# Side-chain chemistry of an antibody Fv at a NifU-like protein surface

A largely helical surface that mixes aromatic and aliphatic side chains with charges of both signs poses a double problem. A binder has to cover the nonpolar patches while supplying partners for the polar groups it takes out of water. The target here is a eukaryotic NIF system FeS cluster assembly NifU N-terminal domain-containing protein, and the binder is an antibody Fv.

Target sequence: MKLQIKVDENGKIIDAKFKTFGCGSAIASSSLASEWIKGKTTEYASKVRNDEIAKELCLPPVKLHCSMLAQDAIQAALKDYKKKQKKLNG

Starting Fv: VH: QVQLQQPGTELVNPGASLKMSCKTSGYTFEYHAVHWVKQTPGQGLEWIGAIVKLNGNTSYSQKFKGKATLTTDTSSSTAYMQLSSLTSEDSAVYYCARGPLSAFDYWGQGTSVTVSS VL: QIVLTQSPSSLAVSVGEKVTLSCKSSQSLVSPNSENNKLAWYQQKSGRSPKLLLHWADIRDSGVPDRFTGSGSGTDFTLTISSVKAEDLAVYYCQQSYNRRLTFGGGTKLEIK

All structures and binding outcomes here come from computation rather than experiment. Residues are numbered sequentially along each chain. Each candidate is built on the running best and compared with it.

## The heavy-chain loops around target W36

Heavy-chain P100V: predicted binding improves over the running best. Both proline and valine at this CDR-H3 position pack against target W36, and elsewhere light-chain K38 no longer sits close to the like-charged target K55. Valine may fit the indole ring better or let the loop relax, though the contacts do not settle the cause. V100 is carried forward.

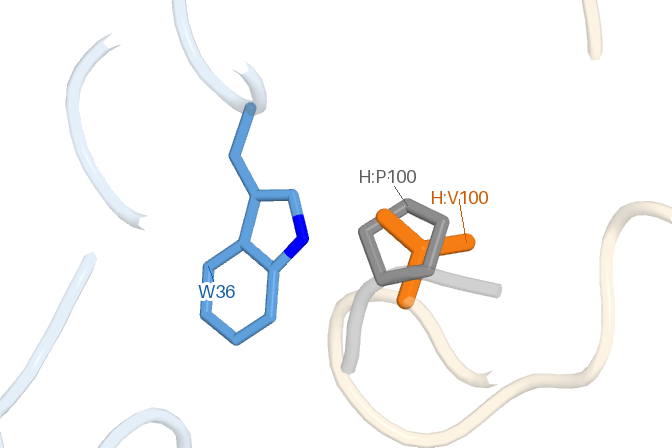
Heavy-chain P100V beside target W36, with the old side chain in gray, the new one in orange and target residues in blue. Only one of the repeated predictions is pictured each time, with dashes for its possible hydrogen bonds; a bond that most other predictions lack is treated as absent in the text.

With the running best as the baseline, heavy-chain H32V+R98N+S102H lowers predicted affinity. In CDR-H1, V32 gives up the histidine's packing on target L32 and only grazes target E56. Position 98 makes no steady target contact before or after. In CDR-H3, H102 keeps the serine's hydrogen bond to target E52, adds bonds to E56 and packs against E52, K55 and E56. These extra contacts do not rescue the combination, which is dropped without any one replacement being identified as the cause.

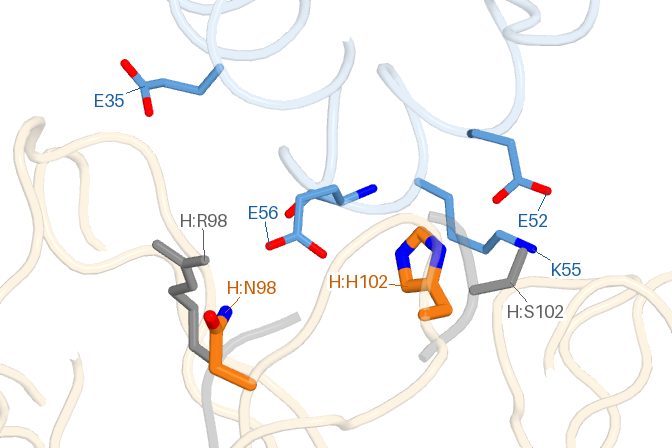
Heavy-chain S102H and R98N with target E35, E52, K55 and E56.

For heavy-chain Y31T+H35T with light-chain I59V, the takeaway is that predicted binding deteriorates. In CDR-H1, Y31 covers target A28, S31 and L32, whereas threonine reaches only A28, and T35 loses the histidine's hydrogen bond to target E56. Light-chain V59, in CDR-L2, still rests on target Y44. Reduced helix coverage and the loss of a carboxylate's partner are both plausible costs, and the set is discarded.

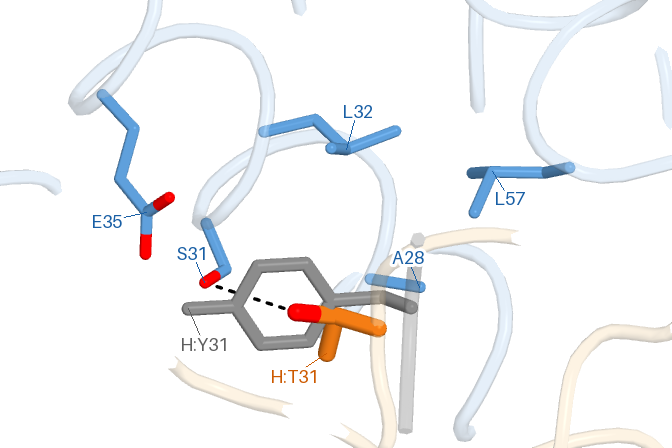
Heavy-chain Y31T with target A28, S31, L32, E35 and L57.

Heavy-chain L101P, within CDR-H3, favors binding in the model. Leucine touches target W36, Y44, V48 and E52, while proline keeps only W36 and E52. However, the heavy-chain G99 backbone now hydrogen-bonds to W36, and bonds form from heavy-chain T28 to target E35 and from light-chain N33 to target N50. Light-chain bonds to target Y44 and L59 disappear. Proline may hold the loop in a shape that suits W36, outweighing the lost packing. P101 joins V100 in the running best.

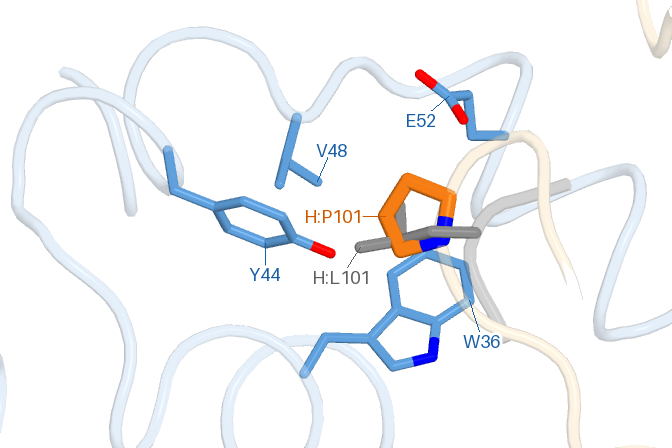
Heavy-chain L101P with target W36, Y44, V48 and E52.

## The flanks of CDR-H1 and CDR-H2

Per the model, heavy-chain T28H probably leaves affinity about the same. The threonine's hydrogen bond to target E35 gives way to packing by histidine against the same residue. This CDR-H1 position seems to accept either kind of contact, and T28 stays.

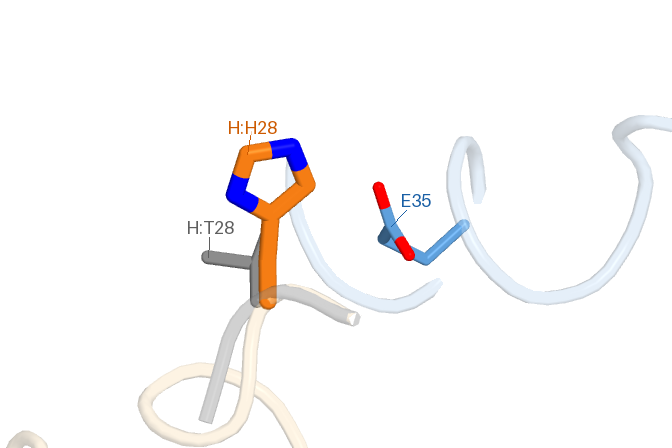
Heavy-chain T28H beside target E35.

Heavy-chain K53H: predicted binding deteriorates sharply versus the running best. Neither residue at this CDR-H2 position contacts the target steadily, so direct contacts do not explain the result. Elsewhere, heavy-chain S102 loses both its backbone and side-chain hydrogen bonds to target E52, which suggests an indirect shift in how the loops sit. K53 is retained.

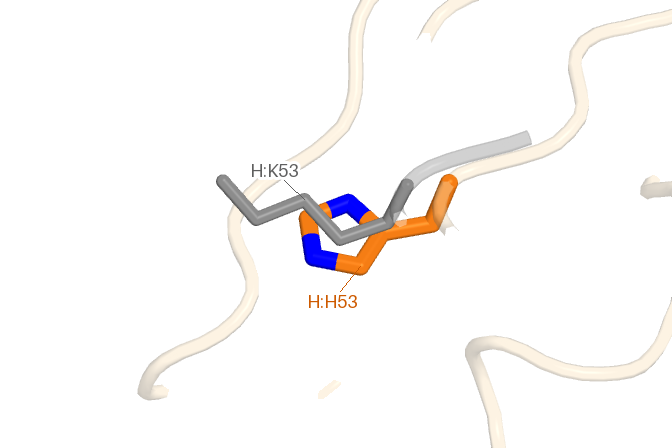
Heavy-chain K53H, with no target residue near enough to be drawn.

## CDR-H3 and the light-chain loops

Relative to the running best, heavy-chain P101I+S102F with light-chain S31A greatly lowers predicted affinity. I101 packs on target W36 and Y44 instead of W36 and E52. F102 lies against target E52 and K55, but both of the serine's hydrogen bonds to E52 are gone. In CDR-L1, A31 loses a marginal contact with target D51. The bonds from heavy-chain G99 to W36 and heavy-chain H35 to target E56 also vanish. A reshaped loop and a nonpolar ring against a carboxylate could both contribute. None of these replacements is kept.

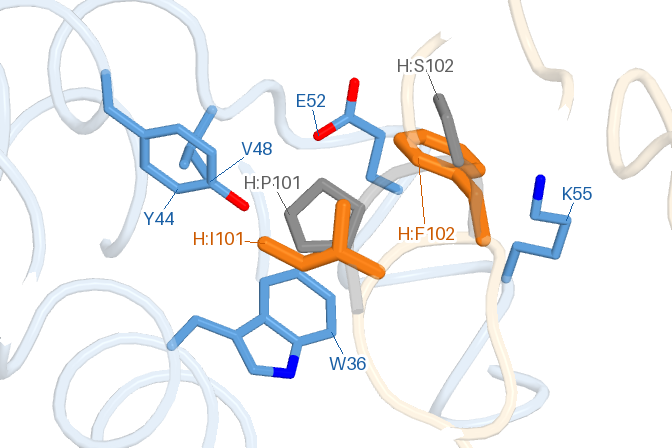
Heavy-chain P101I+S102F with target W36, Y44, V48, E52 and K55.

The takeaway for light-chain L102Y is that predicted binding holds steady. Leucine at this CDR-L3 position has no steady target contact. Tyrosine reaches target K55, and the light-chain N99 backbone gains a hydrogen bond to that lysine. Additional contact with K55 appears insufficient by itself, and the running best is unchanged.

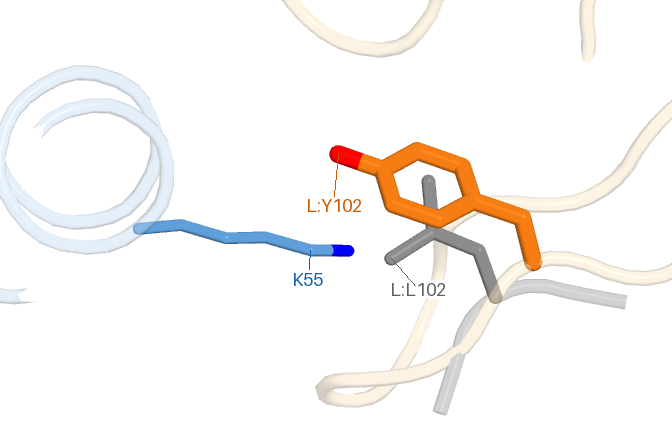
Light-chain L102Y beside target K55.

Heavy-chain V100T, in CDR-H3, strongly disfavors binding in the model. Threonine has nearly the shape of valine, with a hydroxyl in place of one methyl group, yet it leaves target W36 and only brushes K40, Y44 and E56. The heavy-chain G99 and S102 backbones lose their bonds to target W36 and E52, respectively. Since proline and valine both pack on W36, this position probably needs a nonpolar side chain to seat the loop. V100 remains.

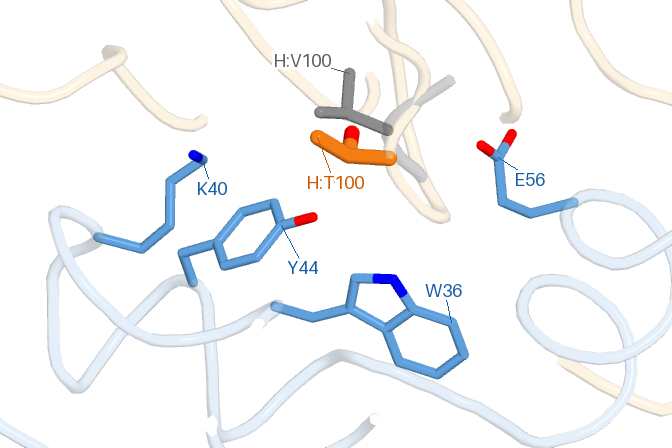
Heavy-chain V100T with target W36, K40, Y44 and E56.

According to the model, light-chain I59Y+Y98F+L102R probably boosts affinity. In CDR-L2, Y59 packs on target Y44, where isoleucine has been touching K47. In CDR-L3, F98 gains a backbone hydrogen bond to target K55, while R102 packs on K55 and forms a salt bridge with target E56. Neighboring light-chain R100 also gains contacts with target C58 and L59. The salt bridge is an attractive explanation, since tyrosine at 102 reaches K55 without benefit, but no candidate isolates it. All three replacements are carried forward.

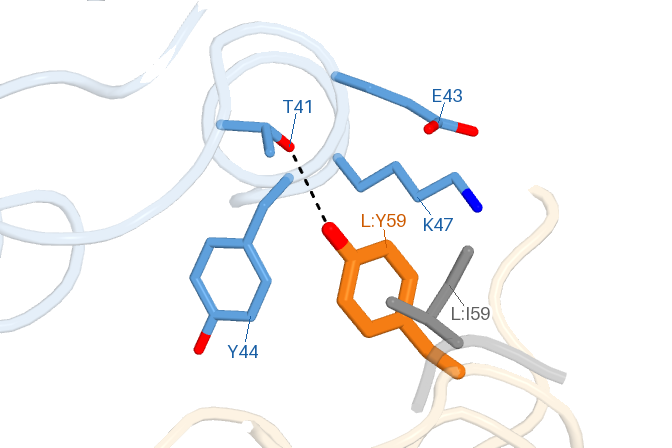
Light-chain I59Y with target T41, E43, Y44 and K47.

## The rim of the interface

Light-chain N36E: predicted binding holds steady versus the running best. In CDR-L1, asparagine hydrogen-bonds to the backbone of target K47, whereas glutamate only packs against that residue. The opposite charges form no salt bridge, and the exchange appears roughly even. N36 stays.

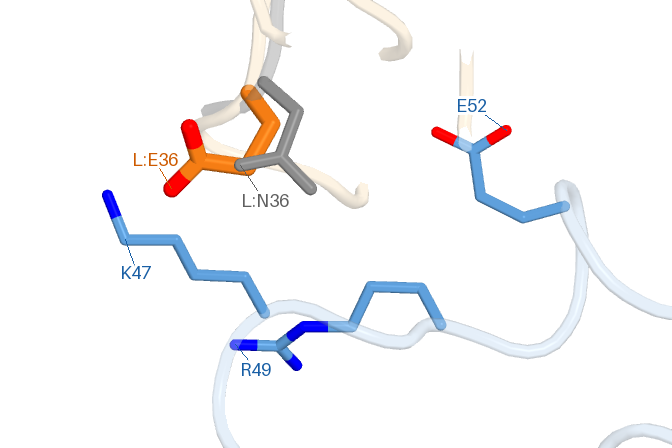
Light-chain N36E with target K47, R49 and E52.

Against the running best, heavy-chain Y31F+A33G with light-chain Y59F keeps predicted affinity near baseline. F31 retains target S31 and adds E35. G33 loses packing on target E56 but preserves the backbone hydrogen bond, which needs no side chain. Light-chain F59 spreads over target E43, Y44 and K47, while heavy-chain S102 loses its side-chain bond to target E52. Neither tyrosine hydroxyl seems essential, although gains and losses may cancel. The set is not adopted.

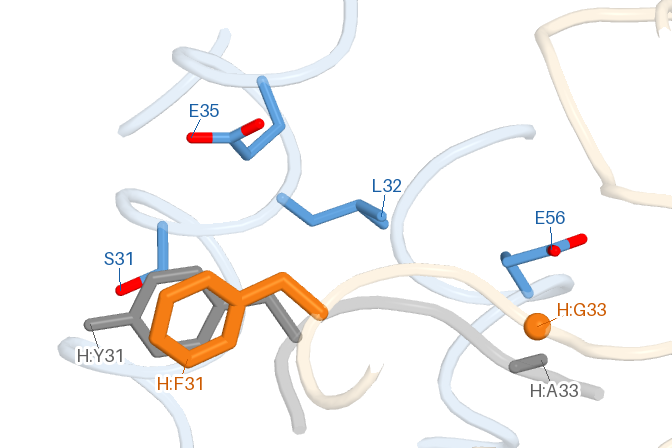
Heavy-chain Y31F+A33G with target S31, L32, E35 and E56.

For light-chain S34E, the upshot is little change in predicted binding. Both residues pack on target R49 from CDR-L1, and glutamate adds a salt bridge to it. The new charge also lies near target D51, however, and light-chain S31 and N33 lose their hydrogen bonds to target D51 and N50. These costs plausibly offset the attraction, and S34 is kept.

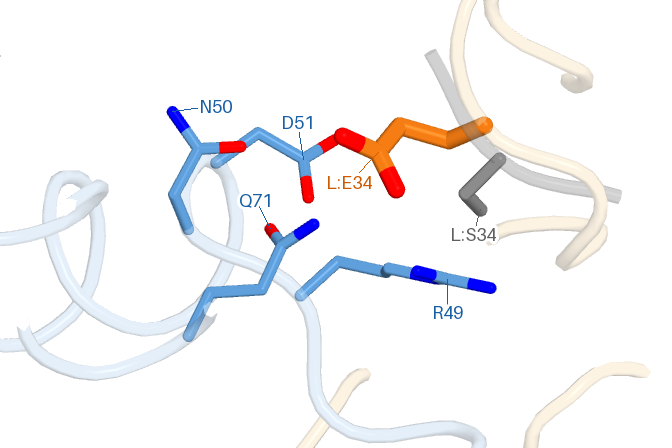
Light-chain S34E with target R49, N50, D51 and Q71.

Heavy-chain H32N, within CDR-H1, has an essentially neutral influence on computed binding. Histidine packs on target L32 and E35, while asparagine makes only glancing contact with these and with W36 and E56. The histidine's packing therefore seems dispensable, which cautions against blaming the earlier H32V+R98N+S102H result on that loss alone. H32 stays.

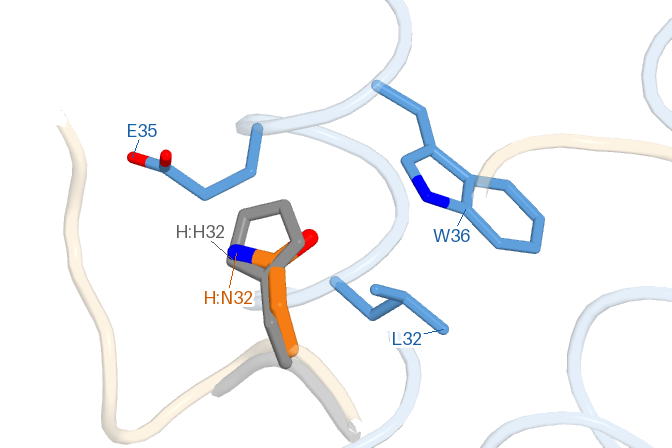
Heavy-chain H32N with target L32, E35 and W36.

Per the model, heavy-chain Y31W probably does not alter affinity. Tyrosine here packs only on target S31, and the larger indole extends to I27 and A28. The extra coverage brings no evident gain, perhaps because this edge of the site is exposed to solvent. Y31 is retained.

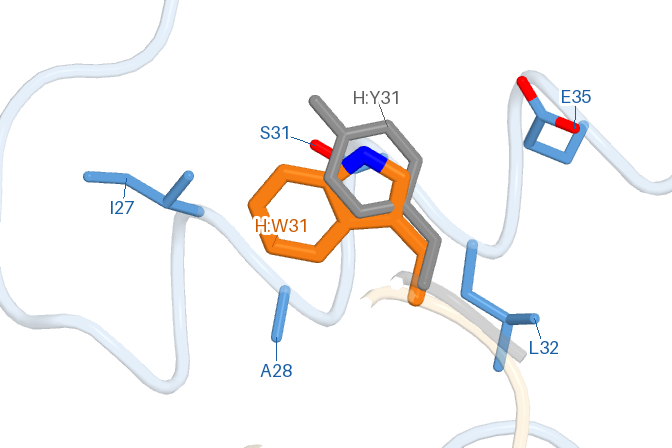
Heavy-chain Y31W with target I27, A28, S31, L32 and E35.

Heavy-chain T58S: predicted binding stays level with the running best. Both residues at this CDR-H2 position lie at the limit of contact with target C58, although neighboring heavy-chain S59 now packs on it. The threonine's methyl group appears to matter little, and the replacement is not kept.

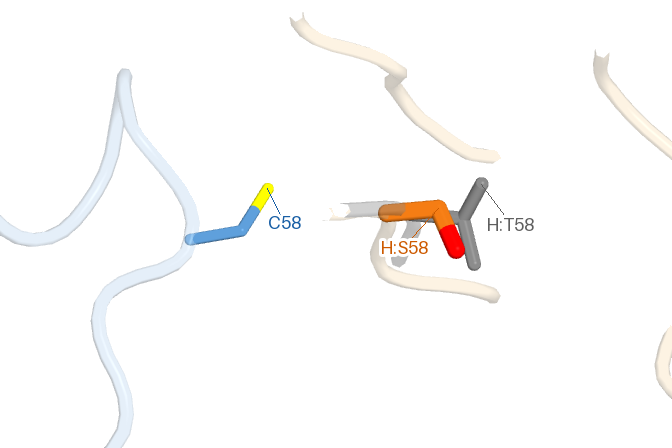
Heavy-chain T58S beside target C58.

## The interface as a whole

The best design overall combines heavy-chain P100V+L101P with light-chain I59Y+Y98F+L102R. Its predicted binding is far better than that of the starting Fv, and its interface is modelled with confidence.

Final Fv: VH: QVQLQQPGTELVNPGASLKMSCKTSGYTFEYHAVHWVKQTPGQGLEWIGAIVKLNGNTSYSQKFKGKATLTTDTSSSTAYMQLSSLTSEDSAVYYCARGVPSAFDYWGQGTSVTVSS VL: QIVLTQSPSSLAVSVGEKVTLSCKSSQSLVSPNSENNKLAWYQQKSGRSPKLLLHWADYRDSGVPDRFTGSGSGTDFTLTISSVKAEDLAVYYCQQSFNRRRTFGGGTKLEIK

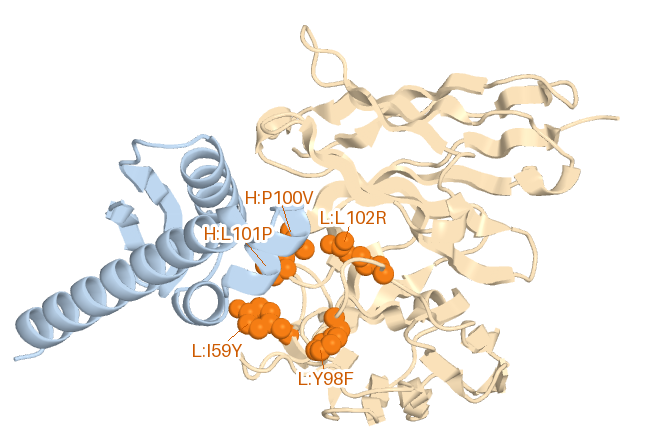
The final complex, with the target in pale blue, the Fv in pale orange and side chains that differ from the start as orange spheres.

The predictions favor a compact, nonpolar CDR-H3 tip at target W36: valine at heavy-chain 100 and proline at 101, beside a G99 backbone that hydrogen-bonds to the tryptophan. V100 shows no steady contact in the final model, so part of its role may be to shape the loop.

Around that tip, the favored design gives the target's acids polar partners. Heavy-chain S102 bonds to E52, and light-chain K38 pairs with D51. Target E56 is met by heavy-chain H35, the heavy-chain A33 backbone and light-chain R102. Light-chain W56 and Y59 lay aromatic rings on target Y44, while heavy-chain N55 and N57 and light-chain R100 bond to the target backbone from L57 to L59.

The predictions argue against threonine at heavy-chain 100 and histidine at heavy-chain 53, despite the latter's lack of target contact. Less certainly, because the evidence comes from combinations, they disfavor bulky residues at heavy-chain 102 and shrinking heavy-chain 31 and 35 together. At the rim, a larger ring or an added acid brings no predicted gain.